How can a small protein grip a surface where greasy and charged groups lie side by side? This site on a DUF2442 domain-containing protein from Enterobacteriaceae has strands bearing tryptophans and other nonpolar residues, with acidic and basic side chains and a helical stretch nearby. A binder has to cover nonpolar surface without stranding polar groups away from water.

Target sequence: MCVNVMIKQVWIADAMLWVELKDCRVLGTPLTRFPRLLQANERERLQYEIFSEGVRWPVPGEEIFLTDLFSLAAASAGS

Starting minibinder, 70 residues: NNLSASEARRRARRIAEKVMRRYFRRARKNGKSKKAAAAEAFRRVKRAFRSVFGEEGFDFDFAFDFSEED

Structure prediction before any mutation:
Amino acid sequence: MCVNVMIKQVWIADAMLWVELKDCRVLGTPLTRFPRLLQANERERLQYEIFSEGVRWPVPGEEIFLTDLFSLAAASAGS
Amino acid sequence: NNLSASEARRRARRIAEKVMRRYFRRARKNGKSKKAAAAEAFRRVKRAFRSVFGEEGFDFDFAFDFSEED
């Protein structure tokens, strides 16, 4: 049985969304992919909810799934 | 040989990811938090590759593992 990966925390810095996973991986993706989050203020960016399938920001209405994060990791490791 | 612009960017992206991972691990070894290490590493990558990507032209993702036998 493969270990289910969960998000530990997220933060925004340098126009990037950084995602730390509980298995000690870090993913970084440009905020430009998430226009609502890009336009959000600091308070809205801090109001996120981690769930089993990903992370969401209710106020700006942005939702990012683990499958998107795994796709990013797979793309960077691809040939 | 003249590489296409997209091909050159893909090569530069791969190199940038390796540089990112290297600086992140170095910063972690120097006691920096994960946030600080990511910020430092990304700043160095942006500086090193500014002439290739431009500061506002960074439009690709990074993925790296920091659990390598800390």

All structures and outcomes here are computed from predicted models of the interface, not measured. Every replacement is in the binder, and each mutant is compared with the reference, the best design so far.

## K35A and D61S

Binder Lys35, in helix 2, rests on target Trp11, while loop residue Asp61 hydrogen-bonds to target Thr29, touches Leu72 and pairs with Arg33. What do K35A and D61S do?

Result: Computed binding goes down. No reliable binding geometry emerges, so lost packing or charge pairing is only a possible cause.

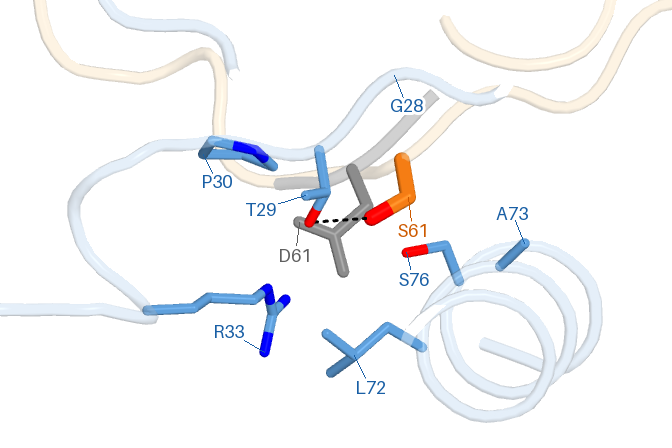
D61S near target Thr29, Arg33 and Leu72, with the old side chain gray, the new one orange and target residues blue. Throughout, dashed lines are the polar contacts of just the one model drawn; some don't hold up in repeat predictions, and the text doesn't count them.

## K35W and F42Y

Binder Lys35 touches target Trp11, and binder Phe42, also in helix 2, covers target Asp14, Met16 and Trp18. How do K35W and F42Y fare?

Result: They are predicted to weaken binding greatly. The mutant cannot be placed with confidence; either enlarged side chain may fit poorly.

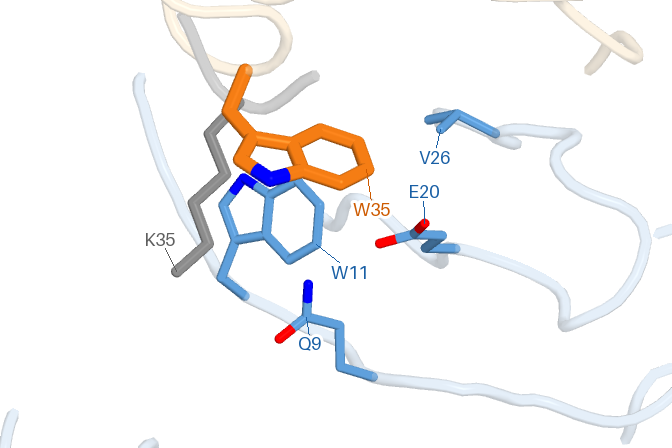
K35W beside target Gln9, Trp11 and Glu20.

## K35R and A39N

Along helix 2, Lys35 meets target Trp11 and Ala39 grazes target Asp14. What follows from K35R and A39N?

Result: Computed binding goes up, and this mutant becomes the reference. Arg35 stays against target Trp11, and Asn39 hydrogen-bonds to that same tryptophan, probably adding a directional anchor to the packing.

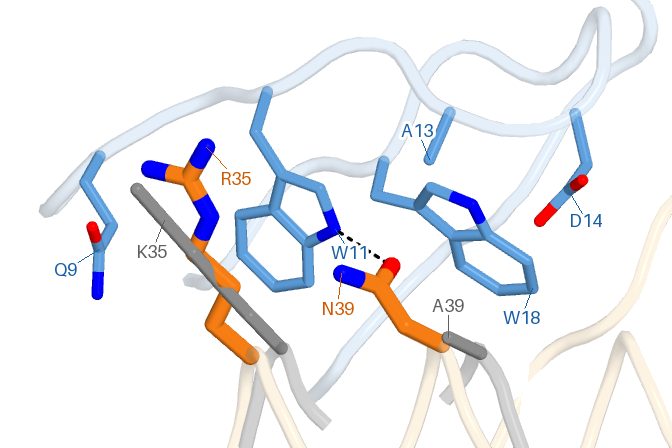
A39N and K35R around target Gln9, Trp11 and Asp14.

## K46A and F64E

Lys46 in helix 2 brushes target Asp14. Phe64, in the binder's strand, meets target Val26 through packing and a backbone hydrogen bond. What happens with K46A and F64E?

Result: The pair is computed to be strongly unfavorable. No dependable complex is predicted, though putting a carboxylate against nonpolar surface is a plausible cost.

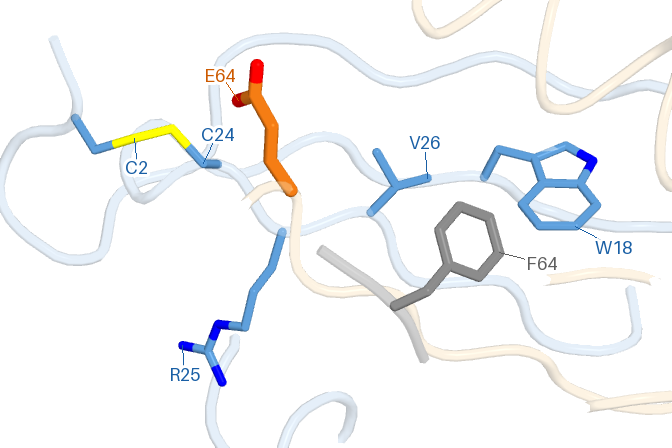
F64E, overlaid on the earlier design's pose, near target Trp18, Arg25 and Val26.

## R13H and R35M

Arg13 in helix 1 has no lasting target contact, and binder Arg35 lies on target Trp11. What is the effect of R13H and R35M?

Result: Computed binding is about level, and the reference stays. His13 reaches target Ser76 and Met35 still touches target Trp11, suggesting that a long, flexible chain can serve at 35 without a charge.

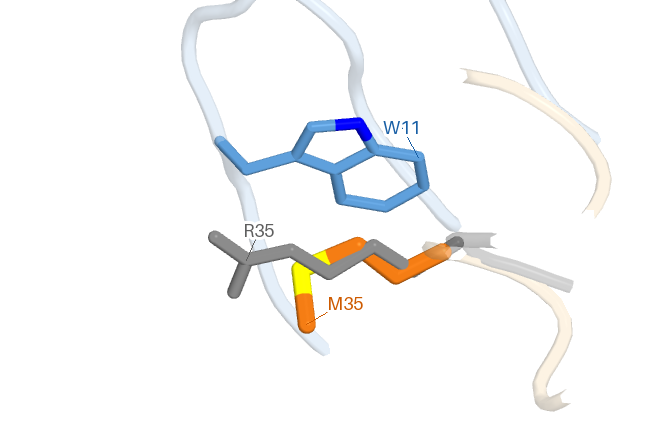
R35M against target Trp11.

## K34A and D65L

Lys34 in helix 2 forms a salt bridge with target Glu20 and touches Val26, while strand residue Asp65 leans on target Arg25. How does binding respond to K34A and D65L?

Result: The pair is predicted to strengthen binding and is carried forward. Ala34 still touches target Glu20, and Leu65 spans target Arg25, Leu27 and Phe70. The binder shifts, bringing its Ala63 onto target Thr29 and Leu72 as its Asp61 loses contacts there. New nonpolar burial may outweigh the lost salt bridge.

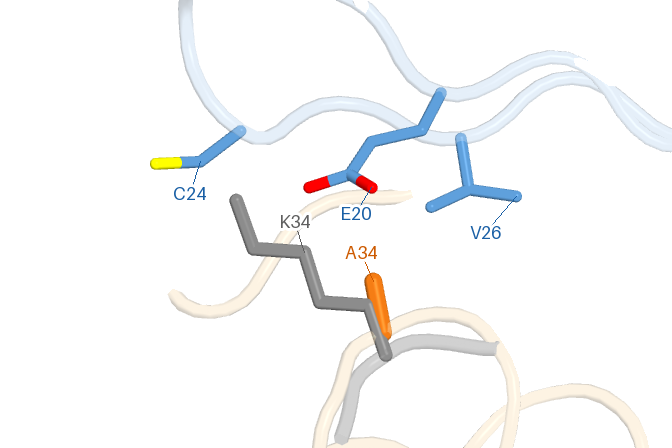
K34A near target Glu20, Cys24 and Val26.

## A34L and R35D

Binder Ala34 and Arg35 touch target Glu20 and Trp11, respectively. What comes of A34L and R35D?

Result: Computed binding drops sharply. Leu34 adds target Val26 and Asp35 keeps target Trp11, so these contacts offer little explanation. Aspartate may be a poor partner for an electron-rich ring.

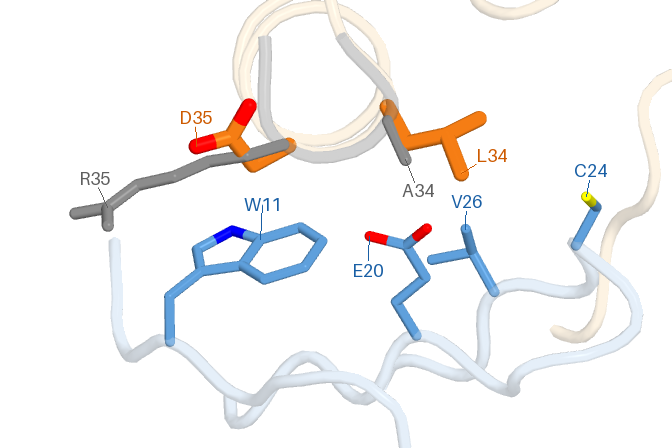
A34L and R35D with target Trp11, Glu20 and Val26.

## A63T and F66V

Binder loop residue Ala63 touches target Thr29, Leu72 and Ala73, its backbone bonding to Ser76. Strand residue Phe66 covers target Trp18 and Val26. What do T-for-A and V-for-F replacements, A63T and F66V, bring?

Result: They are expected to help, and both enter the reference. Thr63 keeps alanine's contacts and adds a hydrogen bond to target Thr29, a plausible contributor. Val66 gives up target Trp18 but retains packing and backbone pairing with Val26.

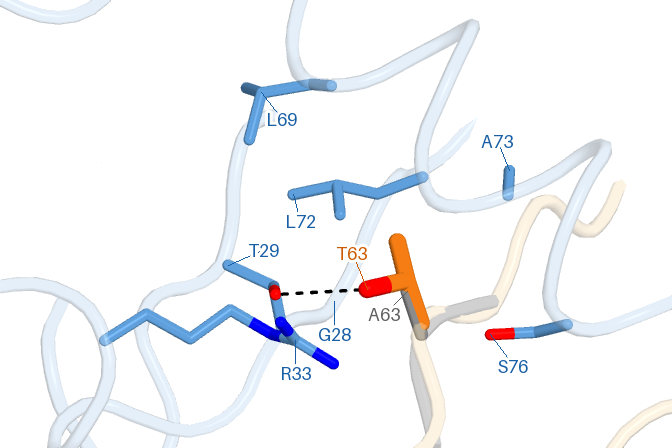
A63T among target Thr29, Leu72, Ala73 and Ser76.

## M20F and T63A

Met20 in helix 1 contacts target Trp18, and binder Thr63 bonds to target Thr29 beside Leu72 and Ala73. Where do M20F and T63A lead?

Result: Computed binding goes down. Phe20 still meets target Trp18, but Ala63 loses the hydrogen bond to target Thr29 and contact with Ala73, which may explain the decline.

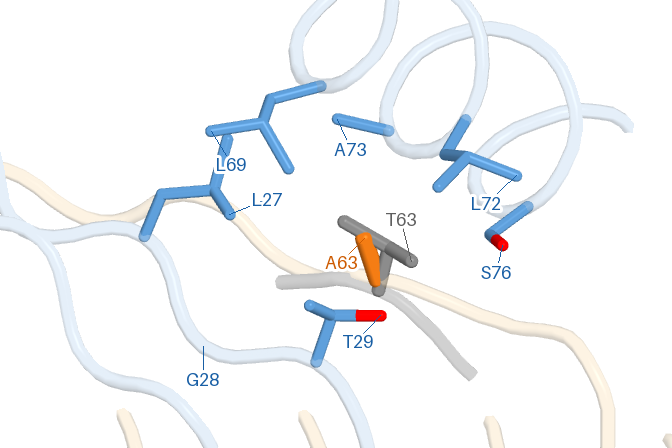
T63A near target Thr29, Leu72 and Ala73.

## E17I and S51R

Glu17 in helix 1 skims target Ala77, and Ser51 in helix 2 has no regular target partner. What changes with E17I and S51R?

Result: The mutant is computed to be favorable and becomes the reference. Ile17 settles against target Ser76, perhaps seating helix 1 better, while Arg51 finds no steady partner. Binder Arg28 and Ala34 also gain contact with target Cys24.

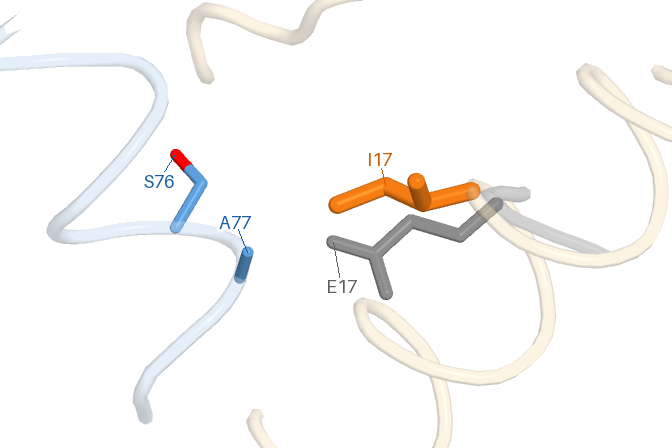
E17I beside target Ser76 and Ala77.

## M20F and T63A with Ile17 and Arg51

In this reference, binder Met20 still touches target Trp18, and binder Thr63 still bonds to target Thr29. How do M20F and T63A fare now?

Result: They are expected to hurt badly. Phe20 keeps target Trp18, but Ala63 loses both bonding and packing with target Thr29. Contacts with target Cys24 and Gln9 also disappear, possibly deepening the loss.

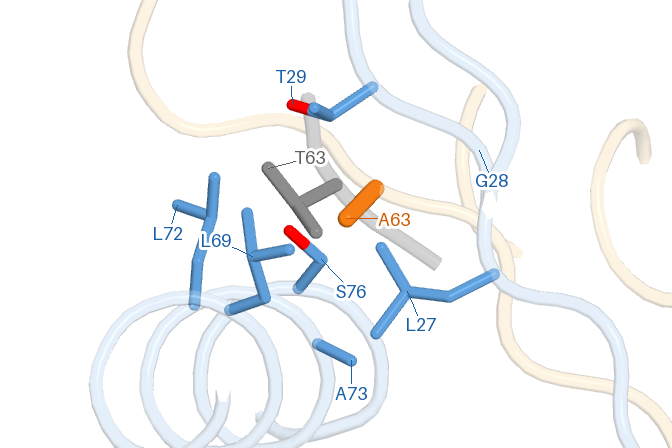
T63A with target Thr29, Leu72 and Ser76.

## T63A and E68P

Binder Thr63 hydrogen-bonds to target Thr29, whereas Glu68, in the loop after the binder's strand, has no stable contact. What about T63A with E68P?

Result: The pair is predicted to weaken binding. Pro68 reaches target Cys24 as binder Arg28 and Ala34 leave it. Ala63 preserves the packing but lacks threonine's hydroxyl bond, so either replacement could be responsible.

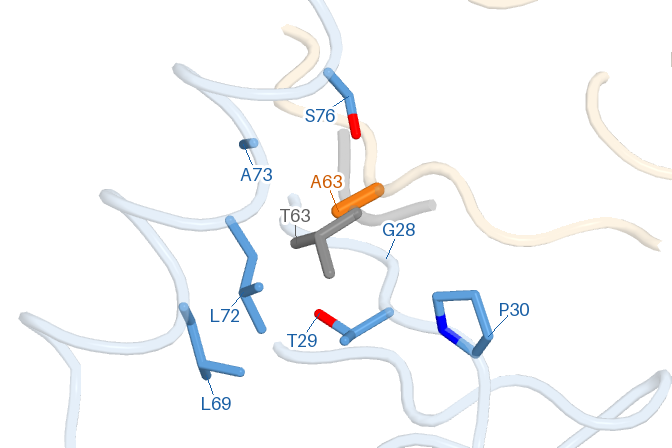
T63A beside target Thr29, Pro30 and Leu72.

## E7Q and E68P

Neither Glu7 in helix 1 nor binder Glu68 consistently touches the target. What do E7Q and E68P do?

Result: Computed binding falls. Gln7 stays out of contact, and Pro68 again meets target Cys24 while binder Arg28 and Ala34 lose it. The repetition suggests that proline disturbs this edge of the interface.

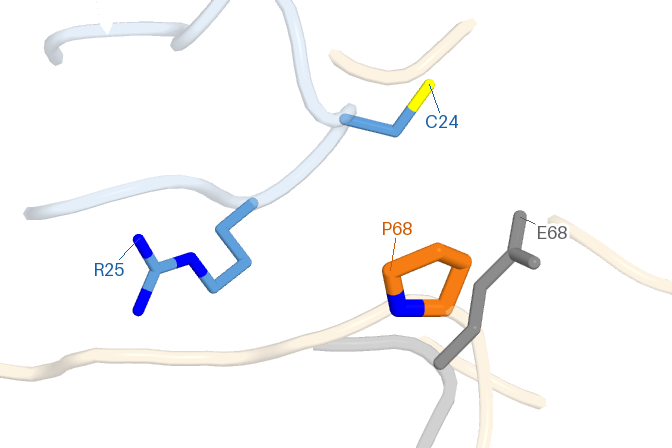
E68P near target Cys24 and Arg25.

## E40I and K46R

In helix 2, Glu40 lacks a steady target partner and Lys46 forms a salt bridge with target Asp14. What follows from E40I and K46R?

Result: Predicted binding is essentially unchanged, so neither is kept. Arg46 preserves the bridge and Ile40 remains unengaged; either positive side chain seems adequate at 46.

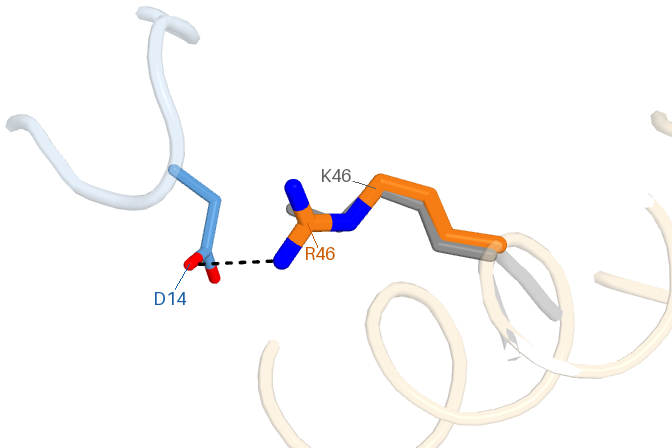
K46R beside target Asp14.

## A38I and F42D

Ala38 in helix 2 sits against target Trp18 and Val26, and binder Phe42 covers target Asp14, Met16 and Trp18. How do A38I and F42D perform?

Result: They are computed to be unfavorable. Ile38 adds target Trp11, but Asp42 loses target Met16 and lies near the like charge of Asp14. Repulsion and reduced packing probably contribute.

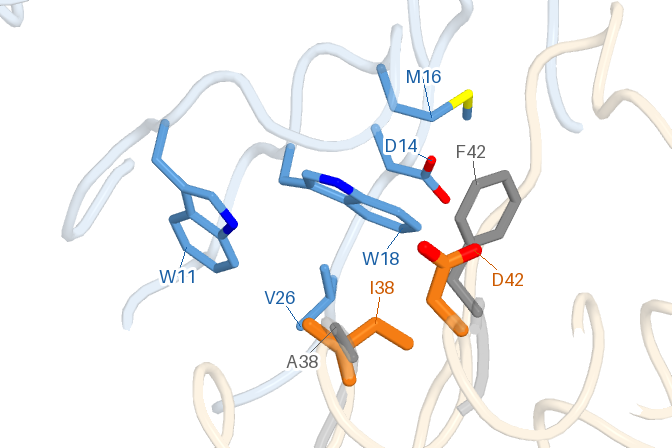
A38I and F42D with target Trp11, Asp14, Met16 and Trp18.

## A34Y and R35W

Binder Ala34 touches target Glu20 and Cys24, while binder Arg35 lies on target Trp11 and hydrogen-bonds to Gln9. What happens with A34Y and R35W?

Result: Computed binding goes down steeply. Tyr34 adds target Val26, which binder Ala38 loses, and Trp35 keeps target Trp11 without the Gln9 bond. Two bulky rings may keep helix 2 from seating well.

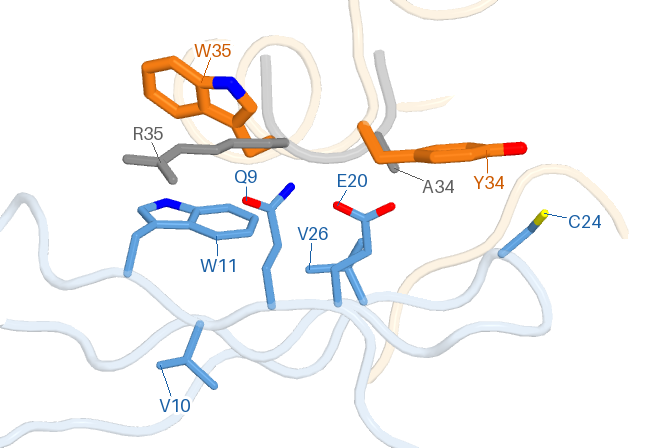
A34Y and R35W near target Gln9, Trp11, Glu20 and Val26.

## F42V and L65F

Binder Phe42 contacts target Asp14, Met16 and Trp18; binder Leu65 contacts target Arg25, Leu27 and Phe70. What is the effect of F42V and L65F?

Result: They are predicted to weaken binding substantially. Phe65 adds target Ala73, but Val42 no longer reaches target Met16, and helix 1 loses contacts with target Ser76 and Trp18. The local gain apparently cannot offset the wider losses.

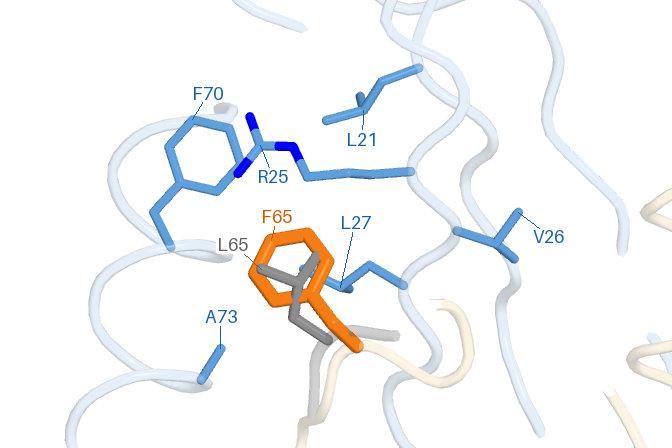
L65F among target Arg25, Leu27, Phe70 and Ala73.

## R35I and A38Y

Binder Arg35 engages target Gln9 and Trp11, and binder Ala38 nestles against target Trp18 and Val26. What comes of R35I and A38Y?

Result: The pair is expected to hurt considerably. Ile35 loses the bond to target Gln9. Tyr38 reaches target Trp11 and Ala13 and bonds to Asp14, but leaves Val26. Contacts with target Cys24 and Ser76 are also lost, suggesting that the ring nudges the helices aside.

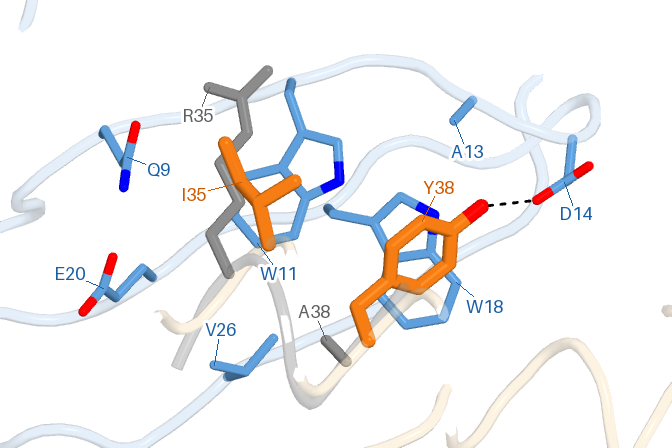
A38Y and R35I with target Gln9, Trp11, Asp14 and Trp18.

## A38L and F42L

Binder Ala38 and Phe42 share target Trp18, the former also touching target Val26 and the latter target Asp14 and Met16. How does binding respond to A38L and F42L?

Result: Computed binding goes down. Leu38 gains target Trp11, while Leu42 holds only target Trp18. Two medium side chains seem to match this surface less well than a small one beside a broad ring.

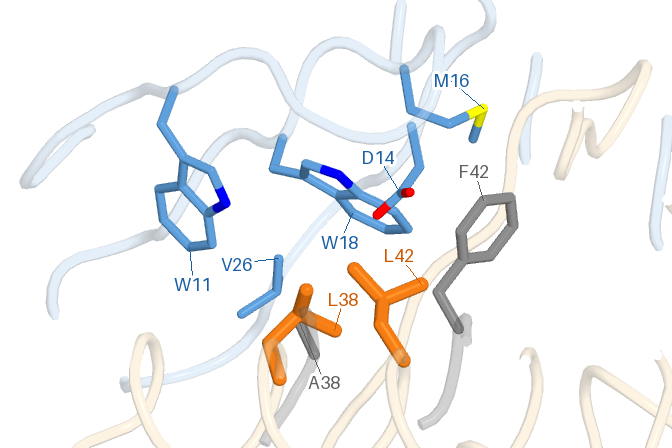
A38L and F42L near target Trp11, Met16 and Trp18.

## What does this target want?

The best design carries E17I, K34A, K35R, A39N, S51R, A63T, D65L and F66V, and its computed binding is far better than that of the starting design.

Final sequence: NNLSASEARRRARRIAIKVMRRYFRRARKNGKSARAAANEAFRRVKRAFRRVFGEEGFDFDFTFLVSEED

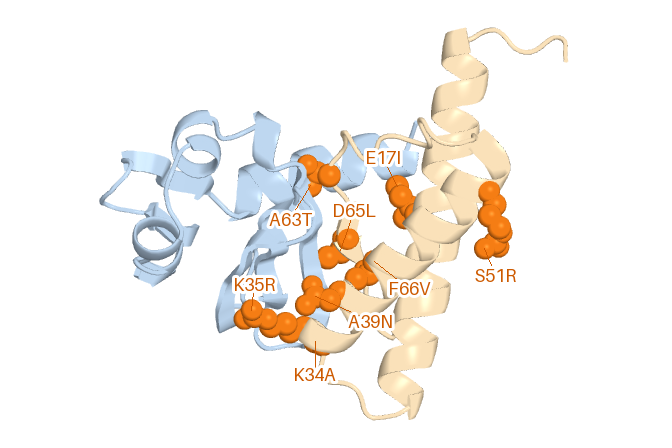
The final complex, with the target pale blue, the binder pale orange and side chains that differ from the start as orange spheres.

The predictions favor a binder strand that pairs its backbone with target Val26 and Gly28 and carries nonpolar side chains: Phe64 against target Met16 and Trp18, Leu65 toward target Leu27 and Phe70, and Val66 on target Val26. Just before it, they favor a threonine at 63 that bonds to target Thr29; every mutant restoring alanine there lowers computed binding.

On helix 2, the preferred pattern is small residues at 34 and 38, a long, flexible chain at 35 and a hydrogen-bonding asparagine at 39 beside target Trp11, and phenylalanine at 42. Positive residues at 43 and 46 face target Asp14. Helix 1 adds nonpolar packing, with Ile17 on target Ser76 and Met20 on target Trp18.

The predictions disfavor mutants with bulk at binder positions 34 or 38, acidic residues at 35, 42 or 64, any tested substitute for Phe42, or proline at 68. Because replacements come in pairs, these single-position preferences remain inferences. Across them, an extra local contact is not expected to help when it unseats contacts elsewhere.